# Fitting a nanobody to a MaoC/PaaZ domain

A phenylalanine on one of the target's strands offers a binder both an aromatic ring to lean on and a backbone to hydrogen-bond with. Nearby loops and helices add a second phenylalanine and several methionines. The target is a MaoC/PaaZ C-terminal domain-containing protein from Bacillaceae, and the binder is a nanobody, numbered sequentially along its chain. All structures and effects here are computed by comparing predicted interfaces, and none is measured.

Target sequence: MSPTSMISHRLIFSKQDIRDYAEVSGDFNPIHLSEKDAKRMGFKACLVHGMLVMGRIGAVCRAQLGIEAFIKDYDIRFQAPVYVESPYELELEMEGHELSFHLYSKAGSSVIKGKTKINTSRMEDHHEW

Starting nanobody: EVQLVESGGGLVQAGGSLRLSCAASGSTSSILLMGWYRQAPGKQRVVVASIQNDGDPYYSNSVKGRFTISRDNAKNTVYLQMNSLKPEDTAVYYCWLYDGFSGNYWGQGTQVTVSS

The two are predicted to dock like this:
């Protein structure tokens, strides 16, 4: 069907986002914080922490689709690094209780491909916390 | 949660060849780069070569033209073909990978010795 529920959302991770995440998580690996060290390891620039990327995707899902925070059964593949200060395009598609997400580089290359199952029955009327 | 098993090191005369291999096992669905570092006696560990999961390789200047890295994504295995070996290539060679989700993993290292 042509009108699938596909939402596009632009993502970019700043150097400040990375510093803030390093402080909160305790992950100060130089591959995220030093261009010199990232390049020595064969990367083009500093990498965004994988867990930060996933947290941002979760937040977009919540904000744009109303999807509950119970995203715990990820089927995720990181196909390329997510680089600091580079723009990305996140595509989301809901089909029943399954969310598909794809992160693309500006050039259109696939960076992350994933699916998760969402339990939406707990979001129905009269739910209590 | 990722394990690396290296093989292929040894003793070889200058001008000779060796082929290193390294297989990754465990949670391997997000491996972004695999490659090789080396550490010569008294020196820091430095990158030798790496290869992205799309097959795009990187080589340090000291090995470019002599070493070839390749990757078998179905087996999660990286290979380093080392030709025209020099005594300066003598080092412990470490398999390394970067997982996009969980980060860096290192092998135990394999010795390569190039005699004159």
């Amino acid at each position: 069907m042509s009108p699938t529920s596909m939402i596009s959302h632009r993502l970019i991770f700043s150097k400040q986002d990375i510093r803030d995440y390093a402080e909160v998580s305790g992950d100060f690996n130089p591959i995220h914080l030093s261009e010199k060290d990232a390049k020595r390891m064969g990367f083009k620039a500093c990498l965004v922490h994988g867990m930060l990327v996933m947290g941002r995707i979760g937040a977009v899902c919540r904000a744009q689709l109303g999807i509950e925070a119970f995203i715990k059964d990820y089927d995720i593949r990181f196909q390329a690094p997510v680089y600091v200060e580079s723009p990305y395009e996140l595509e989301l598609e809901m089909e029943g209780h399954e969310l598909s997400f794809h992160l693309y580089s500006k050039a259109g290359s696939s960076v992350i491909k994933g699916k998760t199952k969402i339990n939406t029955s707990r979001m129905e009327d009269h739910h209590e916390w | 949660e990722v394990q690396l098993v290296e093989s292929g090191g040894g003793l070889v005369q200058a001008g000779g060849s060796l082929r290193l291999s390294c297989a990754a096992s465990g949670s391997t669905s997000s491996i972004l780069l695999m490659g090789w570092y080396r550490q010569a006696p008294g020196k820091q560990r430095v990158v030798v070569a790496s290869i992205q999961n799309d097959g795009d390789p990187y080589y340090s200047n000291s090995v470019k033209g002599r070493f070839t890295i390749s990757r078998d994504n179905a087996k999660n295995t990286v290979y380093l073909q080392m030709n025209s070996l020099k005594p300066e290539d003598t080092a412990v060679y470490y398999c390394w990978l970067y997982d996009g989700f969980s980060g860096n993993y290192w092998g135990q290292g394999t010795q390569v010795t190039v005699s004159s």

At the outset, the binder's CDR1 loop runs along the target's Ile76 to Pro81, with the strand phenylalanine, Phe78, in the middle. CDR3 reaches the target's Phe43 and Met51, while the framework meets its Arg40 and Met41. Each variant is compared with the parent sequence, meaning the best design so far.

## CDR1 and the start of CDR2

What does S29W, a tryptophan in CDR1, do? The modelled interface deteriorates. The binder's Ser29 hydrogen-bonds to the backbone of the target's Ile76, whereas the variant has no reliable placement on the target. A bulky ring may be hard to accommodate so close to a strand.

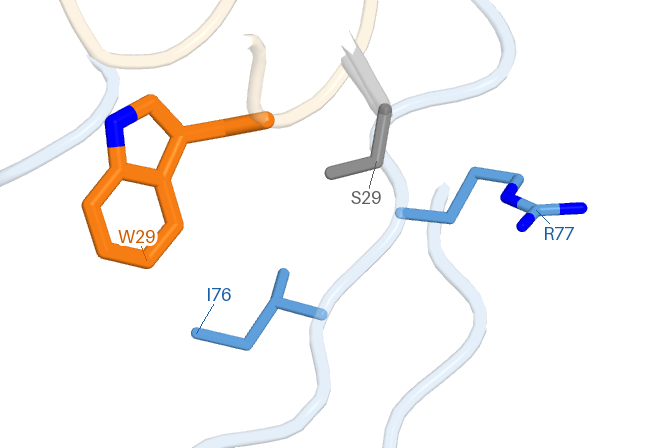
S29W near the target's Ile76 and Arg77, with the variant laid onto the earlier design's pose, the old side chain gray, the new one orange and target residues blue. Dashes in these pictures mark polar contacts in a single prediction; a bond that most other predictions lack is treated as absent in the text.

How does S50D fare in CDR2? By the model, the variant is less likely to bind. The binder's Ser50 only brushes the target's Met41 and Gly42, and with aspartate the pose becomes uncertain. A carboxylate is costly to bury, and neither neighbor offers a compensating charge, which may be the reason.

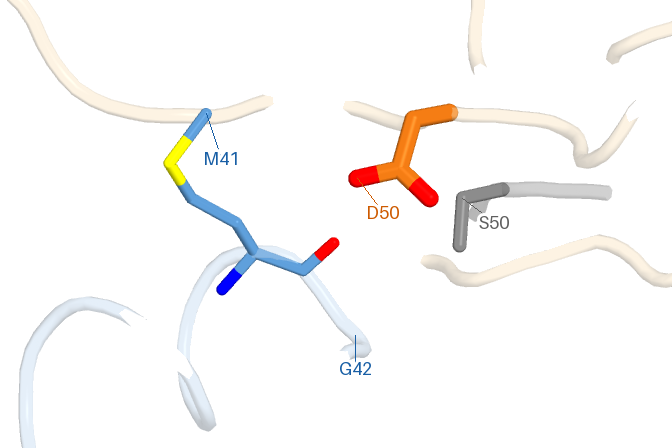
S50D beside the target's Met41 and Gly42.

What about phenylalanine in CDR1, with S30F? The modelled interface deteriorates sharply. The binder's Ser30 rests against the target's Phe78 and hydrogen-bonds to its backbone, but the variant finds no dependable pose. Although aromatic rings often pair well, this spot seems to suit a small polar side chain.

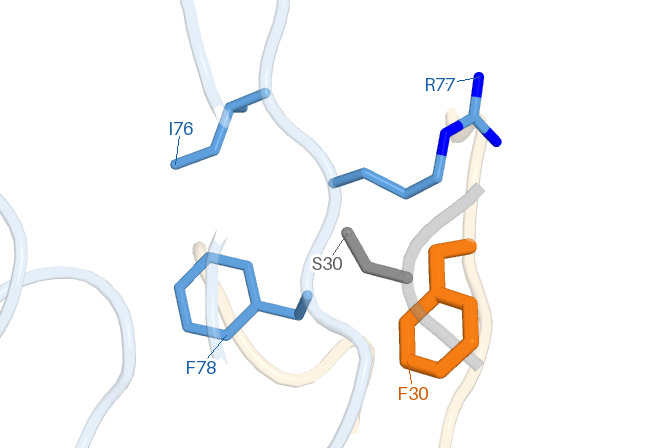
S30F with the target's Ile76, Arg77 and Phe78.

And I31H, one position along? Binding becomes less likely in the model. The binder's Ile31 merely grazes the target's Phe78, yet histidine leaves the complex without a trustworthy arrangement. So faint a contact does not explain the result.

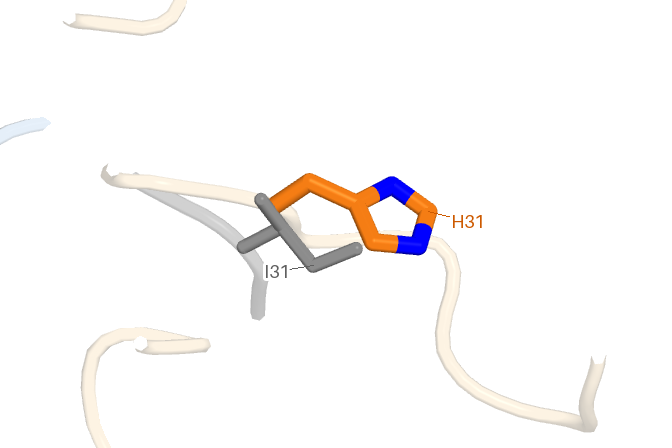
I31H, with no target residue close enough to be drawn.

## Around the target's Gly42 and Phe78

What follows from Y58H, at the far end of CDR2? The modelled interface improves. Tyrosine is only just in reach of the target's Gly42, while histidine settles against it. Elsewhere, the binder's Leu33 now meets the target's Met41, and its Ser50 and Gln52 hydrogen-bond to the backbones of Met41 and Gly42, respectively. The smaller ring plausibly lets CDR2 approach this stretch more closely. This variant becomes the parent sequence.

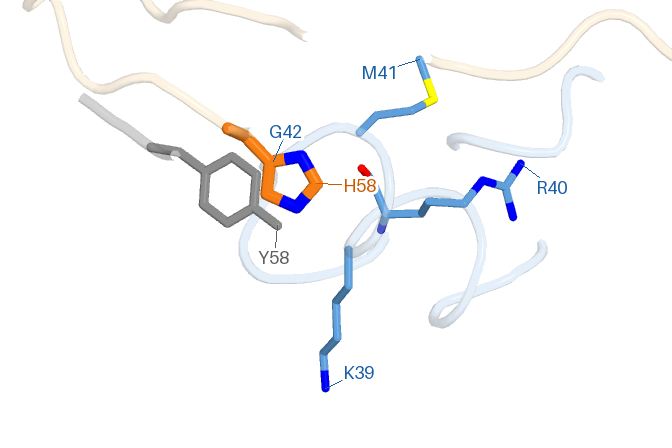
Y58H alongside the target's Lys39, Arg40, Met41 and Gly42.

How does the model respond to L32Y in CDR1? It finds the variant much less likely to bind. The binder's Leu32 nestles against the target's Phe78, Gln79, Ala80 and Pro81, and with tyrosine no convincing pose emerges. A branched aliphatic side chain probably fits this surface in a way that a longer, flat ring cannot.

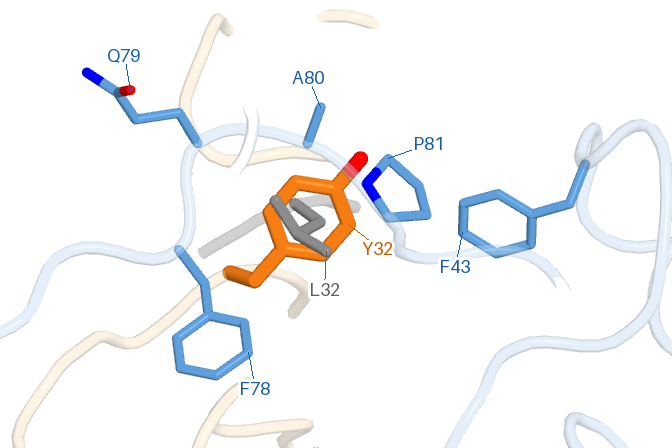
L32Y among the target's Phe43, Phe78, Gln79, Ala80 and Pro81.

What happens when CDR2 and CDR3 change together in N53Q/Y98L? The modelled interface deteriorates. At binder position 53, asparagine skims the target's Gln79, and glutamine only skims Gln79 and Phe78. The binder's Tyr98 lies against the target's Ile31, Phe43 and Leu47, of which leucine keeps just Phe43. The binder's Tyr37 regains contact with the target's Met41. Lost hydrophobic coverage at position 98 is a plausible cause, but the replacements are not tested separately.

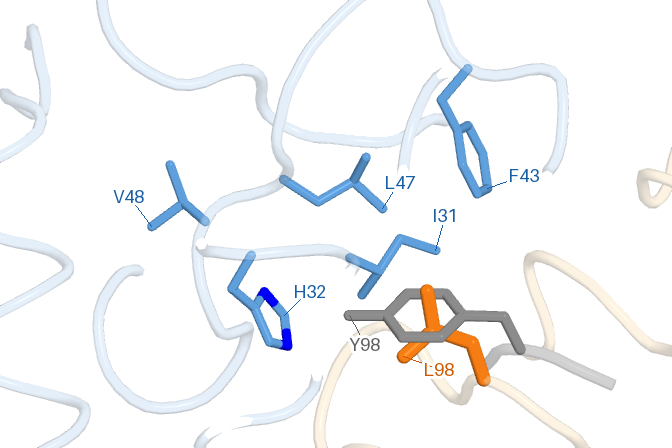
Y98L, from N53Q/Y98L, with the target's Ile31, His32, Phe43, Leu47 and Val48.

What does tyrosine bring to CDR2 in Q52Y? The variant is far less likely to bind, by the model. Tyrosine keeps glutamine's hydrogen bond to the backbone of the target's Gly42 and also presses against that residue. The target's Met41 gains the binder's Tyr37 as a neighbor but loses Leu33. These modest shifts hardly account for so large an effect, though a rigid ring may disturb how the binder sits.

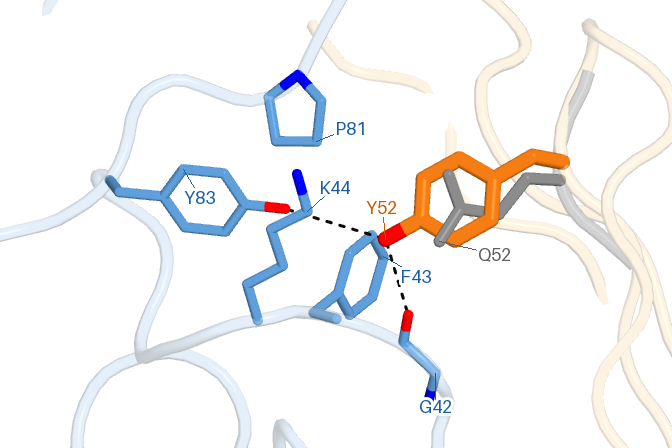
Q52Y near the target's Gly42, Phe43, Lys44, Pro81 and Tyr83.

## CDR3 and the neighboring loops

Where does G100R, in CDR3, lead? The modelled interface deteriorates greatly. The binder's Gly100 lightly touches the target's Gly50 and Phe78, and the arginine variant cannot be placed with confidence. Glycine takes little room and permits unusual backbone bends, so crowding or an altered loop could be responsible.

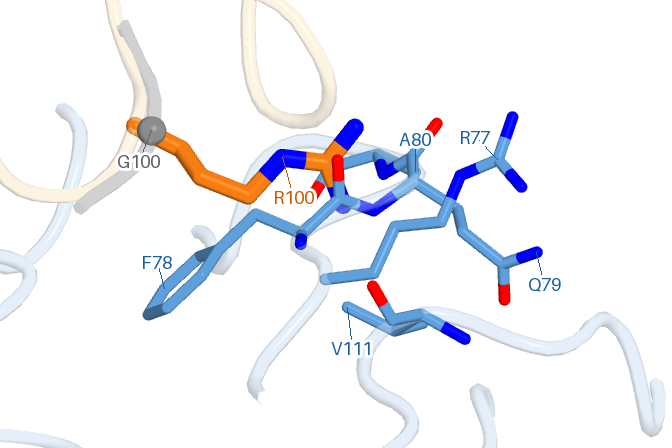
G100R, laid onto the earlier design's pose, with the target's Arg77, Phe78, Gln79, Ala80 and Val111.

What comes of shrinking two hydrophobic side chains with L33V/F101L? The modelled interface holds about level. At binder position 33, valine keeps leucine's contact with the target's Phe43 but gives up Met41. At position 101, leucine keeps phenylalanine's contacts with the target's Met51 and Phe78 while trading Met54 for Gly50. Smaller nonpolar groups appear adequate here, but the pair is not carried forward.

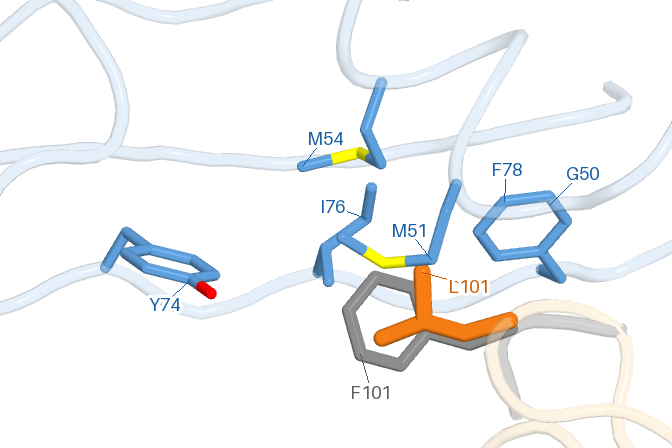
F101L, from L33V/F101L, with the target's Gly50, Met51, Met54, Tyr74, Ile76 and Phe78.

How does a positive charge in CDR2, from Q52R, play out? The model makes this variant more likely to bind. Arginine preserves the hydrogen bond to the backbone of the target's Gly42 and adds packing against Lys44, while the binder's Leu33 loses Met41. The nearby lysine carries a like charge, but contact between the long, flexible side chains may outweigh the repulsion. Q52R joins Y58H in the parent sequence.

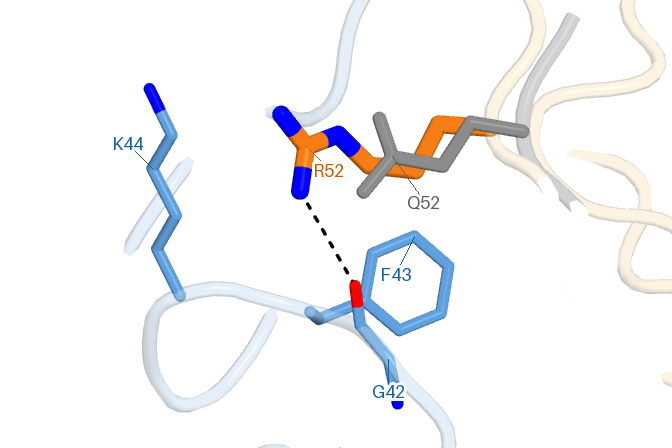
Q52R next to the target's Gly42, Phe43 and Lys44.

And a negative charge in CDR3, from N104D? The predicted likelihood of binding is essentially unchanged. Asparagine has only a glancing contact with the target's Asn29, whereas aspartate hydrogen-bonds to it. The new bond may simply repay the cost of drawing a charged group away from water. The parent sequence keeps Asn104.

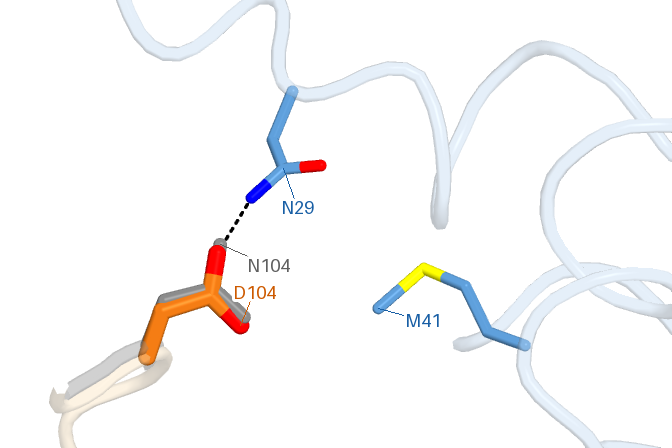
N104D with the target's Asn29 and Met41.

## The strand and the loop around Phe43

What if serine and arginine trade places in S30R/R52S? The modelled interface deteriorates severely. In the parent sequence, the binder's Ser30 holds the target's Phe78, and Arg52 engages its Gly42 and Lys44. The variant has no credible pose. Either replacement could be responsible, since each removes a side chain from a position that bonds to the target's backbone.

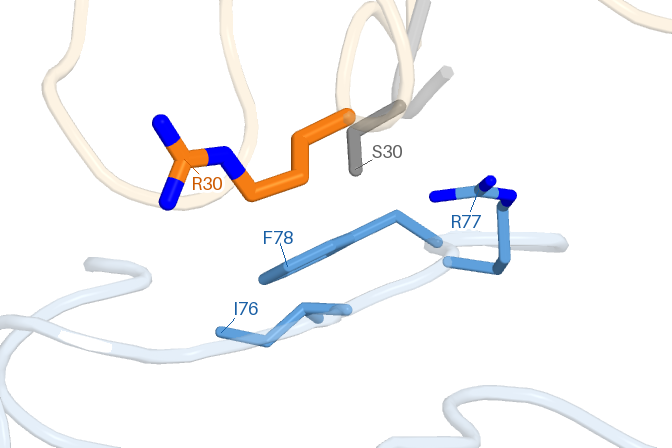
S30R, from S30R/R52S, with the target's Ile76, Arg77 and Phe78.

How does L33A/F101L compare with the parent sequence? By the model, it is more likely to bind. Alanine still reaches the target's Phe43, and Leu101 retains the target's Met51 and Phe78 while releasing Met54. The binder's Arg52 now also rests on Phe43, perhaps using room freed at position 33. Neither replacement can be credited alone, because the earlier L33V/F101L was made on a parent lacking Arg52. Both are carried forward.

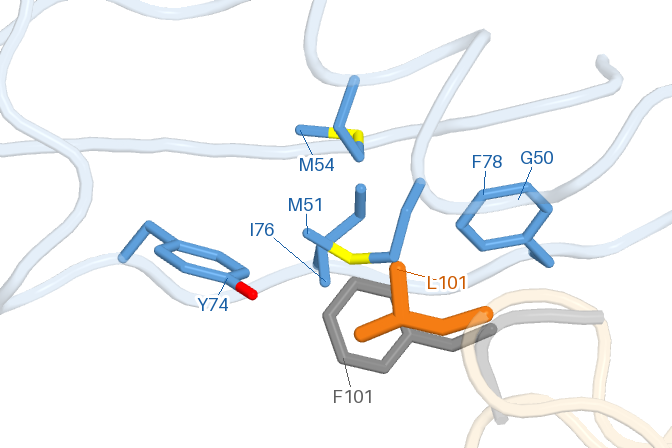
F101L, from L33A/F101L, with the target's Gly50, Met51, Met54, Tyr74, Ile76 and Phe78.

What does tryptophan do in CDR2, with R52W? Binding becomes much less likely in the model. The ring lies against the target's Gly42, Phe43 and Pro81, but arginine's hydrogen bond to the Gly42 backbone disappears. The binder's Ala33 also loses Phe43, and its Asn53 and His58 lose their bonds to the backbones of the target's Gln79 and Lys39. As with tyrosine here, a bulky ring seems to unsettle the surrounding fit.

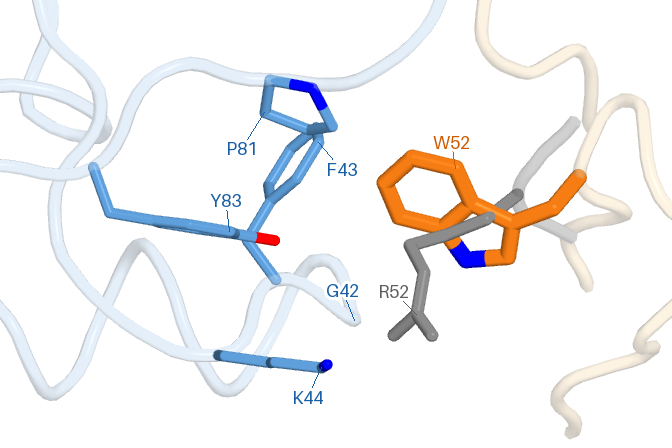
R52W near the target's Gly42, Phe43, Lys44, Pro81 and Tyr83.

What is the effect of aspartate in CDR1, with S30D? The modelled interface deteriorates. Aspartate keeps serine's packing and backbone hydrogen bond with the target's Phe78, and adds contact with Arg77. The contacts alone do not explain the decline, though a charge may be poorly tolerated so close to the strand. Ser30 stays.

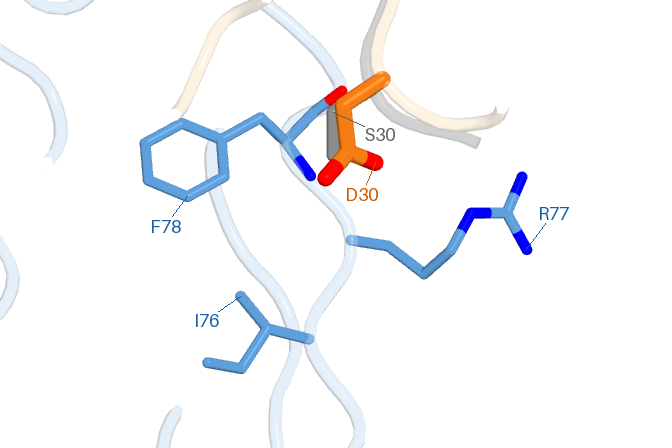
S30D beside the target's Ile76, Arg77 and Phe78.

## What the target wants

The best design carries L33A/Q52R/Y58H/F101L. Its interface is confidently predicted, and by the model it is far more likely to bind than the starting nanobody.

Final nanobody: EVQLVESGGGLVQAGGSLRLSCAASGSTSSILAMGWYRQAPGKQRVVVASIRNDGDPHYSNSVKGRFTISRDNAKNTVYLQMNSLKPEDTAVYYCWLYDGLSGNYWGQGTQVTVSS

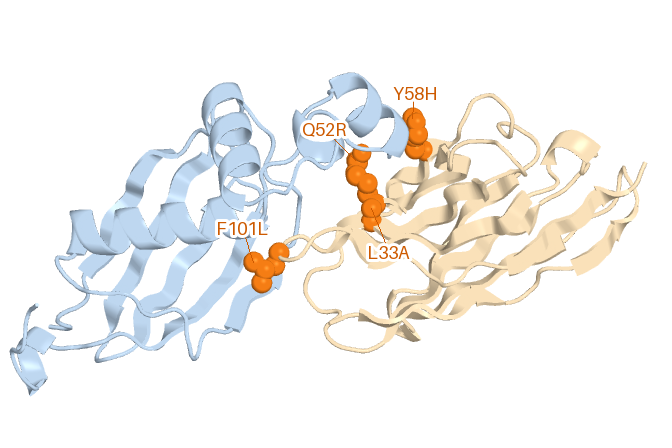
The whole final complex, with the target pale blue, the binder pale orange and side chains that differ from the start as orange spheres.

Around the target's Phe78, the predictions favor small serines at binder positions 29 and 30, leucine at 32 and glycine at 100, with Asn53 bonding to the backbone of the target's Gln79. Along the target's Lys39 to Gly42, they favor side chains that can hydrogen-bond to backbone: a neutral serine at binder position 50, a flexible arginine at 52 and a compact histidine at 58.

Hydrophobic contact supplies the rest. The binder's Trp96 and Tyr98 cover the target's Phe43, while its Tyr37 and Val47 meet Met41 and Arg40, although of these only Tyr98 is varied, and only in a pair. Alanine at binder position 33 together with leucine at 101 suits the target's Phe43, Met51 and Phe78.

The predictions discourage aromatic replacements at binder positions 29 through 32 and at 52, aspartate at 30 or 50, and arginine at 100. They favor a close fit that preserves bonds to the target's backbone over added bulk.